Target, a heavy-metal-associated domain-containing protein from Armatimonadota: MATETVAFVAPDIHCDGCATSIRRSLGKMAGVQAVDVHVGDRTVTVSFDPGVISPASLRERLEQAGFPAE

Starting antibody Fv (chains H: and L:, each numbered sequentially; unprefixed residues are the target's): VH: EVKLVESGGGLVKPGGSLKLSCTASGISFSDRSMSWVRQIPEKRLEWVASINPDGGIYYPDSVKGRFTISRDNVRNILYLQMSSLRSEDTALYYCARLYTIAYWGQGTLVTVSS VL: DIVMTQAAFSNPVTLGTSASISCRSTKSVVDDGGITFLYWYLQKPGQSPQLLIYQASIRASGVPDRFSSSGSGTDFTLRISRVEAEDVGVYYCAQGLNYRWTFGGGTKLEIK

Folding the sequences together gives this model.
């Protein structure tokens, strides 16, 4: 079982409600193992199985949730 | 500046085939889902195909089996291969990036007529 | 597929007053992750569609704050306060749930 980590900066993260929405949206994707949202620096860190899901799919999901990454 | 430019439209007889192209610039093309959306003049918009970065491809029933979306991530070109064309496929075909950061081209006109 | 329904015309409005445009879907456009896949577009005469609102209530970049939208589940409303001449065009709602899109028939905004 492989694990990789990727971080995204999403400037539209402003509050704990944003973080809850992101954790829910990304956390339900197959292959996602952990989602950590830092509201203060507007960063989302995702641990995932690269055999199941890619950073491109994670980035697009974050955009769909309303928080496009830089 | 993001730019999406469609080409390849024209007049074709029912039952014929046509391949549309969309050249993208100013966007990170390979990591974006891309779509084709058509519009009958002054009428509704109708989504006809999407391709995501991981290679997932989606069609509505109205075109499934007749249209094929594909992409060239080296040249930043989106394609729509259309076959078994019908008069109801007559429309302006837009290349688009959808969701929260949306871009649309100007469209290329496809006319299917005897 | 999810059907999106709009009236073809709004009531004509006087410049500077408010307009409302309704959109109804046959099924919920909220996915199991809580994302509302509801979008509003404006198509001005002779132009391609321009995104106004995503996720039912969030204005796209560069869209004036006189545009707002509300609703949940299957019933959505776009409001335009202080309507300006440049707001003339056709307003479309769209849903994008599960990578499949459908558009409403569009509502034409008219100034009297």
């Amino acid at each position: 079982m492989a694990t990789e980590t990727v971080a995204f900066v999403a400037p539209d993260i402003h509050c704990d409600g944003c973080a809850t929405s992101i954790r829910r949206s990304l956390g339900k994707m197959a292959g996602v193992q952990a989602v950590d949202v830092h509201v203060g620096d507007r960063t989302v860190t995702v641990s995932f199985d690269p055999g199941v899901i890619s950073p491109a799919s994670l980035r697009e999901r974050l955009e769909q949730a309303g928080f496009p990454a830089e | 500046e993001v730019k999406l430019v469609e080409s390849g439209g024209g007049l074709v007889k029912p039952g014929g085939s046509l391949k549309l192209s969309c050249t993208a610039s100013g966007i990170s093309f390979s990591d974006r889902s891309m779509s084709w959306v058509r519009q009958i003049p002054e009428k509704r918009l109708e989504w006809v195909a999407s391709i995501n970065p991981d290679g997932g491809i989606y069609y509505p029933d109205s075109v499934k089996g007749r249209f094929t979306i594909s992409r060239d991530n080296v040249r930043n070109i989106l394609y729509l291969q259309m076959s078994s064309l019908r008069s109801e496929d007559t429309a302006l075909y837009y290349c688009a990036r959808l969701y929260t950061i949306a871009y649309w081209g100007q469209g290329t006109l496809v006319t299917v007529s005897s | 597929d999810i059907v999106m329904t709009q009236a073809a015309f709004s009531n004509p409005v006087t410049l500077g007053t408010s307009a409302s445009i309704s959109c109804r879907s046959t099924k919920s456009v909220v996915d199991d992750g809580g994302i509302t896949f509801l979008y509003w577009y404006l198509q001005k005469p002779g132009q391609s569609p321009q995104l106004l609102i995503y996720q039912a209530s969030i204005r796209a970049s560069g869209v004036p704050d006189r545009f707002s939208s509300s609703g949940s589940g299957t019933d959505f409303t776009l409001r335009i306060s202080r309507v300006e001449a440049e707001d003339v065009g056709v307003y479309y709602c769209a849903q994008g749930l599960n990578y499949r899109w459908t558009f409403g028939g569009g509502t034409k905004l008219e100034i009297k």

Every structure and outcome here comes from prediction, and none from a binding measurement.

Q: In the first trial, what do H:S33->H and L:G33->E do? H:S33 in CDR-H1 hydrogen-bonds to E60, and the backbone of L:G33 in CDR-L1 bonds to S25.

A: The pair comes out far behind in the prediction, with no reliable placement on the target. Either larger side chain may crowd a close contact. The starting design remains the parent sequence.

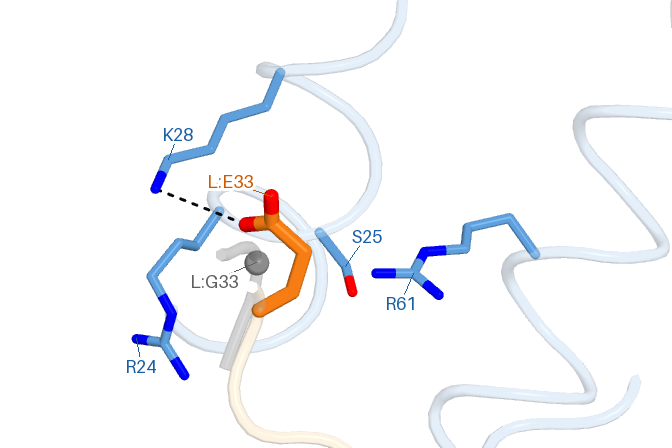
L:G33->E near R24, S25, K28 and R61, with the old side chain gray, the new one orange and target residues blue. Here and below, any dashes link polar atoms that lie close in one sampled model; the text counts only contacts that most of the models share.

Q: What about H:P53->H with L:F37->S? The CDR-H2 proline rests against A56, and the CDR-L1 phenylalanine against Q64.

A: This is a large predicted loss, and the model cannot settle on a complex. Serine gives up a broad aromatic surface, which may matter, though the two substitutions are not separated here.

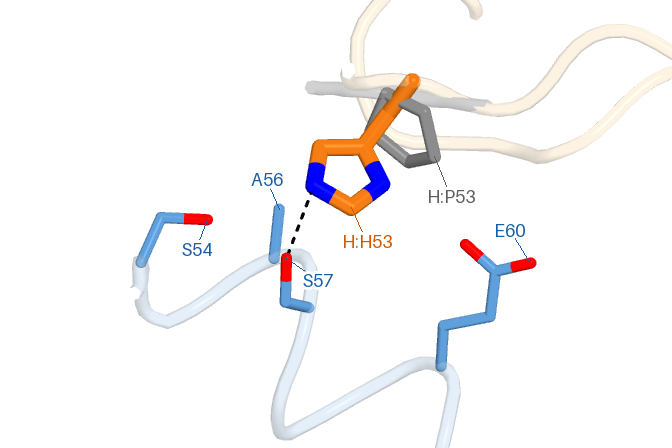
H:P53->H near S54, A56, S57 and E60.

Q: How do H:Y99->V and L:I35->V fare? H:Y99 in CDR-H3 lies against Q64, while L:I35 in CDR-L1 spans S25, R61, Q64 and A65.

A: They come out about level, so the parent sequence stays. The antibody sits differently, with H:V99 grazing G66 and L:V35 keeping only S25. The new arrangement may offset the lost packing.

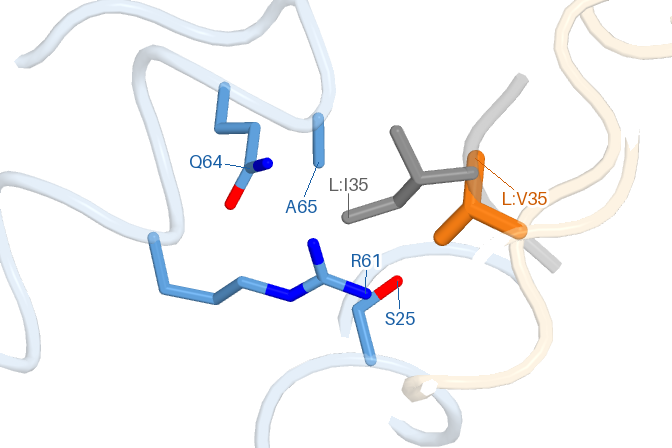
L:I35->V near S25, R61, Q64 and A65.

Q: What happens with L:Y54->F, at a framework tyrosine that brushes G66?

A: It comes out ahead in the prediction and becomes the parent sequence. Phenylalanine makes the same faint contact, so the contacts do not explain the gain. Possibly the hydroxyl was poorly accommodated at the interface.

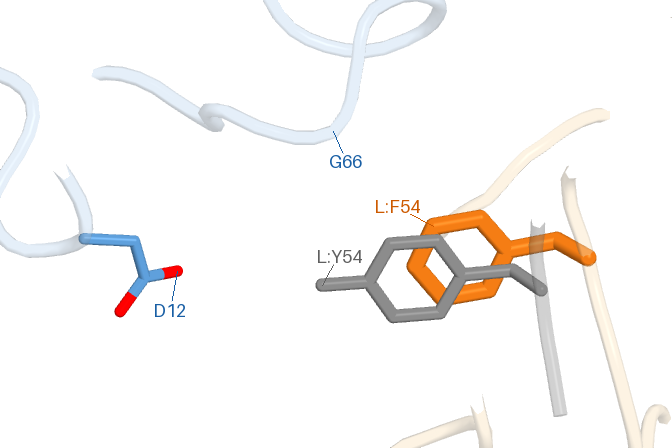
L:Y54->F near D12 and G66.

Q: And H:S33->T with H:L98->G? The serine hydrogen-bonds to E60, while the CDR-H3 leucine has no stable target contact.

A: A large predicted gain follows, and both are carried forward. The antibody shifts, and H:T33 bonds to E63 through backbone and side chain. H:G98 skims E63, and the H:Y99 backbone bonds to it too. H:R32 leaves the like-charged R59 to lie against P68 and bond to the A69 backbone. Lost are an H:D31 salt bridge to R59 and an H:D54 bond to S57. The network around E63 probably outweighs them, but neither substitution can be credited alone.

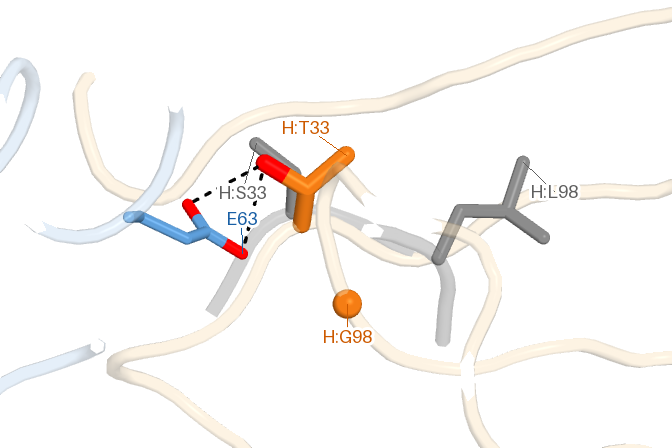
H:S33->T and H:L98->G near E63, with the old binder overlaid on the new pose.

Q: What comes of L:D31->S with L:A60->V? The CDR-L1 aspartate forms a salt bridge with R61, and the CDR-L2 alanine just reaches H14.

A: The prediction puts this pair behind. L:S31 has no lasting contact, and L:V60 still only brushes H14. Losing the charge pair is the likelier cause.

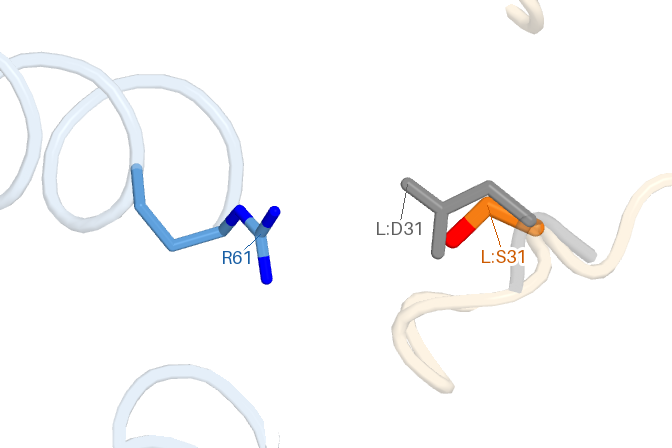
L:D31->S near R61.

Q: How does L:F54->Q with L:Q55->G compare? L:F54 now covers A65, G66 and F67, and L:Q55 in CDR-L2 hydrogen-bonds to S21 and the A65 backbone.

A: It is a predicted loss. L:Q54 bonds to D12 and the G66 backbone and lies against G66 and P68, but L:G55 loses both bonds. The antibody shifts, taking H:T33 from E63 back to E60 and H:R32 from P68 back toward R59. The new polar contacts apparently cannot compensate.

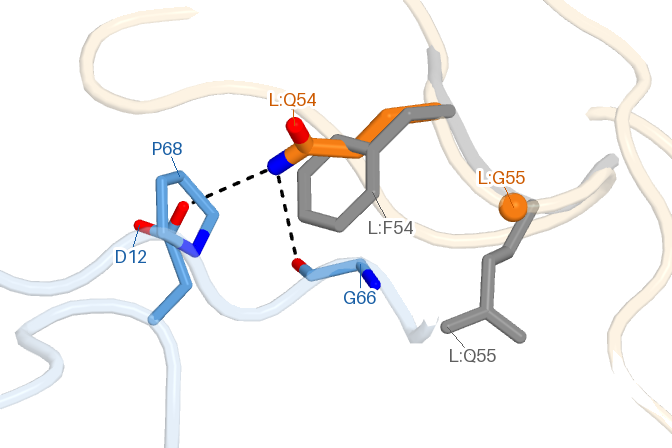
L:F54->Q and L:Q55->G near D12, G66 and P68, with the old binder overlaid on the new pose.

Q: What does L:F37->D do by itself, replacing the ring that leans on Q64?

A: It falls far behind in the prediction and yields no dependable complex. A short, charged side chain seems a poor replacement for aromatic packing, even with R61 nearby.

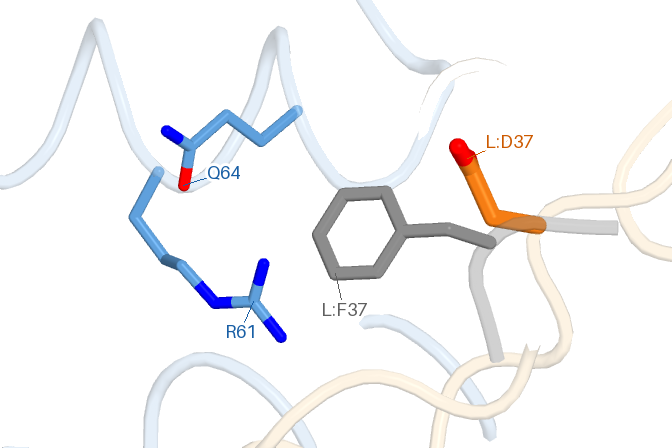
L:F37->D near R61 and Q64.

Q: What about H:G98->V, where the glycine skims E63?

A: The variant comes out behind. H:V98 makes no stable contact, and the H:Y99 backbone bond to E63 disappears, although H:T100 gains P68 and H:I101 gains D12. Branching close to the backbone may reshape the loop.

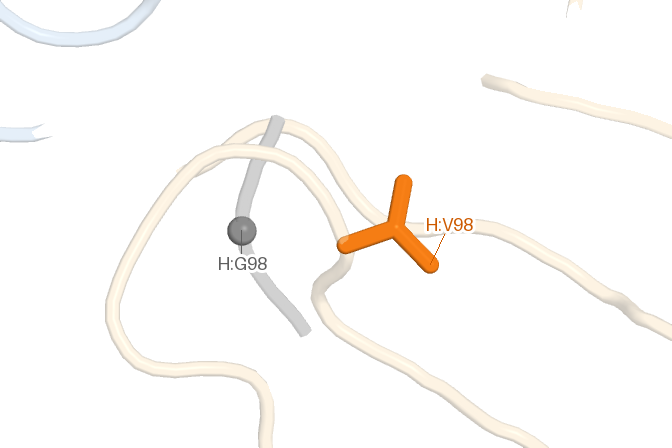
Close-up of H:G98->V, with the old binder overlaid on the new pose.

Q: How does H:Y99->F fare? The tyrosine lies along E63 and Q64 and bonds to E63 through its backbone.

A: Removing the hydroxyl brings a predicted loss. The ring keeps both neighbors, but the backbone bond goes, as does the H:R32 bond to A69. Neither bond uses the hydroxyl, so its role is probably indirect, perhaps in positioning the loop.

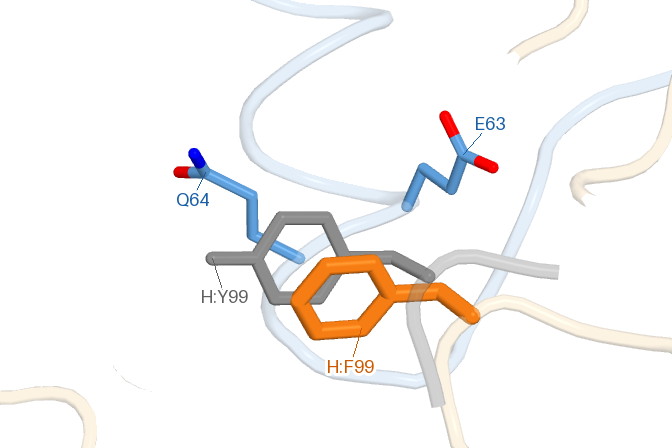
H:Y99->F near E63 and Q64.

Q: What follows from H:G98->E with H:I101->F, both in CDR-H3? The glycine lightly meets E63, and the isoleucine has no stable contact in this parent sequence.

A: Together they come out ahead in the prediction and form the new parent sequence. H:E98 lies against P68, despite sitting near the like-charged D12, and H:D31 regains its salt bridge to R59. H:F101 makes no lasting contact. The added packing and charge pair may explain the gain, but each substitution's share is unknown.

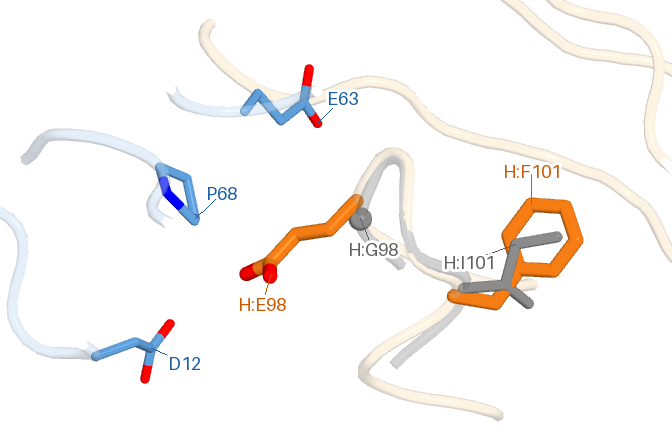
H:G98->E and H:I101->F near D12, E63 and P68.

Q: And H:E98->K with L:G34->F? The glutamate sits against P68 near D12, and the CDR-L1 glycine brushes R24, K28 and R61.

A: The predicted loss is large. H:K98 finds no stable partner, not even D12. L:F34 meets K28 and L:S61 meets H14, but the H:Y99 backbone bond to E63 and the L:I58 contact with F67 vanish. Either substitution could be unsettling the fit.

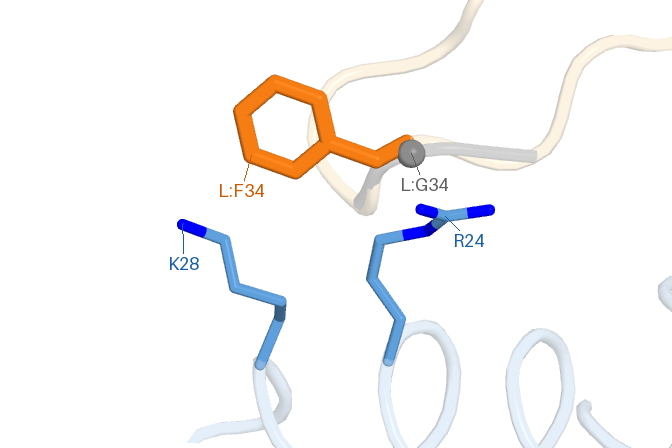
L:G34->F near R24 and K28.

Q: What do H:Y99->Q and L:I35->V do? The tyrosine engages E63 and Q64, and the isoleucine spans S25, R61, Q64 and A65.

A: They come out behind in the prediction. H:Q99 keeps the tyrosine's contacts, but L:V35 reaches only S25 and R61. L:Q55 gains packing against A65, while the H:D31 salt bridge breaks. The shorter valine may contribute, although it was tolerated alongside H:V99 in an earlier parent sequence.

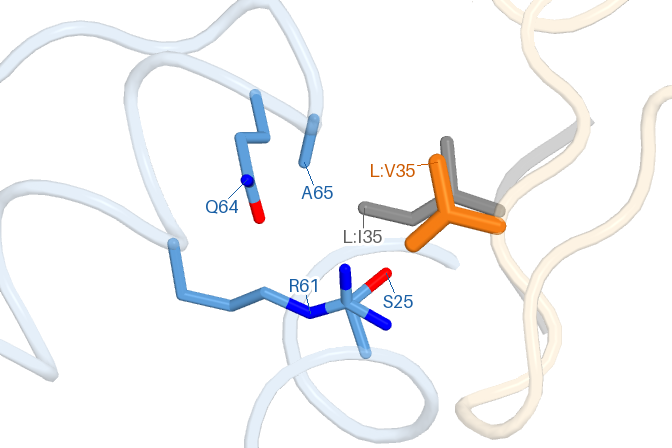
L:I35->V near S25, R61, Q64 and A65.

Q: What happens when H:D31->Y replaces the CDR-H1 aspartate paired with R59?

A: The prediction is essentially unchanged, and the aspartate stays. Tyrosine rests against R59 and E70, so packing seems able to stand in for this salt bridge.

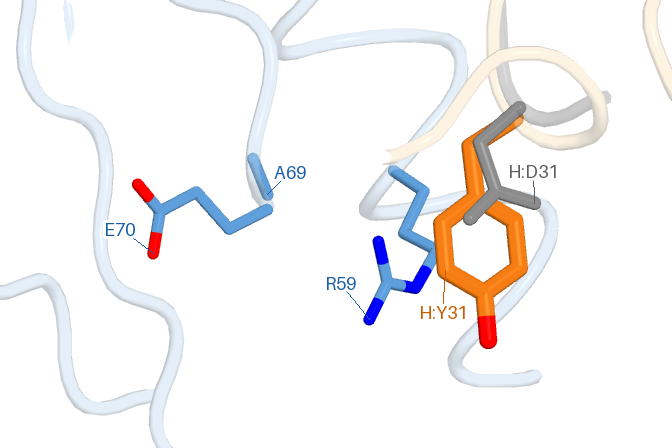
H:D31->Y near R59, A69 and E70.

Q: How about H:I27->K with H:P53->H? The CDR-H1 isoleucine contacts E70, and the proline now just grazes E63.

A: The pair finishes level and is not kept. H:K27 loses E70, while H:H53 settles against E60. Histidine is tolerated here, which suggests L:F37->S drove the second trial's loss, though the parent sequence has since changed.

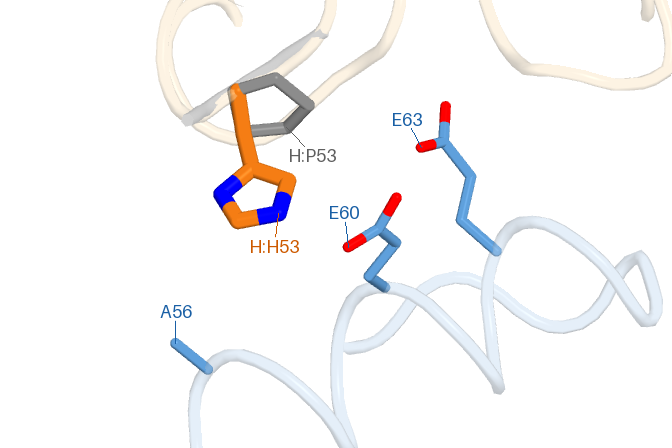
H:P53->H near A56, E60 and E63.

Q: What results from H:T100->L with L:F37->L? The CDR-H3 threonine brushes E63 and G66, and the phenylalanine leans on Q64.

A: This variant lands far behind in the prediction, with no trustworthy binding arrangement. All three replacements of L:F37 share that result, suggesting the ring itself matters, although H:L100 may also contribute.

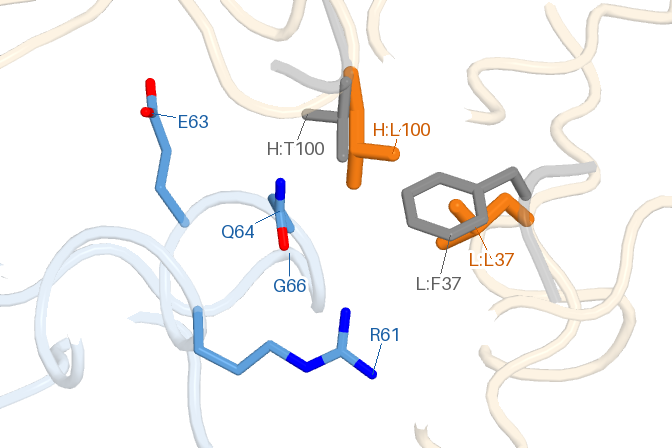
H:T100->L and L:F37->L near R61, E63, Q64 and G66, overlaid on the earlier design's pose.

Q: How do H:D54->E and L:S61->K compare? The CDR-H2 aspartate sits near the like-charged E60, and the CDR-L2 serine skims D12 and H14.

A: There is neither a predicted gain nor a loss, and the parent sequence stands. H:E54 leaves E60 to brush A56. L:K61 bonds to the P11 backbone but approaches the positive R42, so the benefits and costs may cancel.

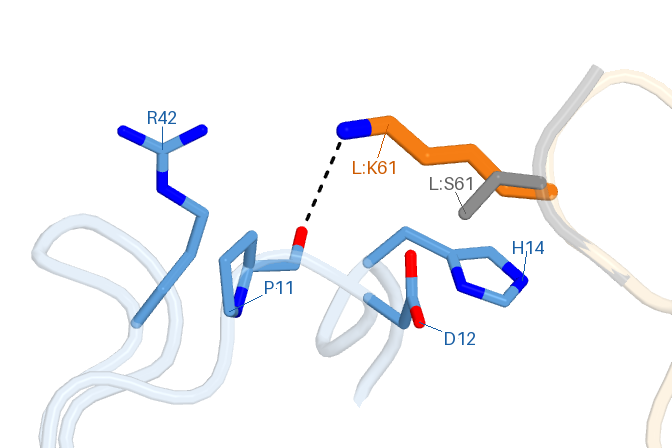
L:S61->K near P11, D12, H14 and R42.

Q: What about H:T100->Y with L:D31->Y? The threonine lightly contacts E63 and G66, and the aspartate pairs with R61.

A: The result is a large predicted loss. H:Y100 lies against G66 and bonds to its backbone, but L:Y31 only grazes R61. H:E98 trades proximity to D12 for the equally negative E63, and L:I58 loses F67. The broken salt bridge and the added bulk are both plausible causes.

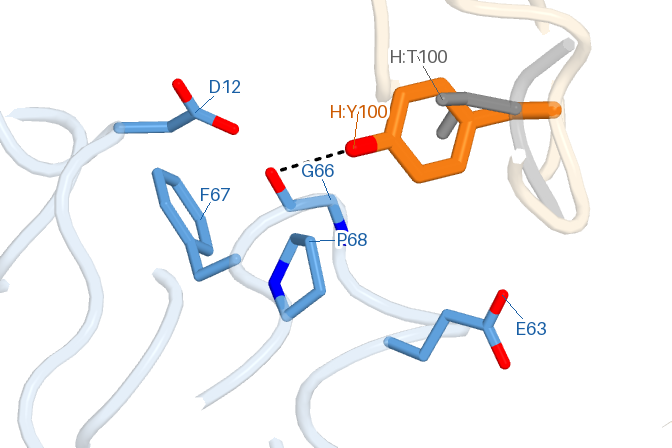
H:T100->Y near D12, E63, G66, F67 and P68.

The best design overall comes from the eleventh trial. It carries H:S33->T, H:L98->E, H:I101->F and L:Y54->F, has a confidently modelled interface, and comes out far ahead of the start in the prediction.

Final sequence: VH: EVKLVESGGGLVKPGGSLKLSCTASGISFSDRTMSWVRQIPEKRLEWVASINPDGGIYYPDSVKGRFTISRDNVRNILYLQMSSLRSEDTALYYCAREYTFAYWGQGTLVTVSS VL: DIVMTQAAFSNPVTLGTSASISCRSTKSVVDDGGITFLYWYLQKPGQSPQLLIFQASIRASGVPDRFSSSGSGTDFTLRISRVEAEDVGVYYCAQGLNYRWTFGGGTKLEIK

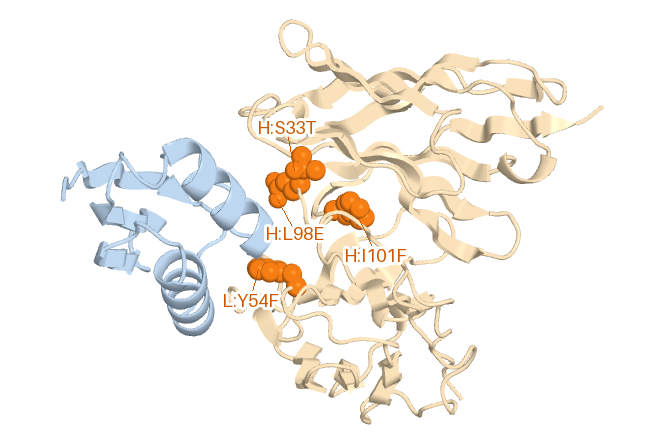
The whole final complex, with the target pale blue, the binder pale orange and side chains that differ from the start as orange spheres.

The predictions favor a binder that grips the target from E60 to A69. Around E63, they favor hydrogen bonds from threonine at H:33 and the backbone of tyrosine at H:99, with H:R32 and H:E98 against P68. Q64 through F67 suit nonpolar packing from phenylalanines at L:37 and L:54, supported by L:I35 and L:I58. Aspartate at L:31 for R61 and glutamine at L:55 for S21 and A65 also look worth keeping, though they were only replaced in paired trials. H:31 accepts aspartate or tyrosine, and H:27, H:53, H:54 and L:61 appear tolerant.

The predictions disfavor removing the L:F37 ring, valine at H:98 and phenylalanine at H:99. On weaker evidence from paired substitutions, they also disfavor lysine at H:98, histidine at H:33, and larger side chains at H:100, L:33 and L:34.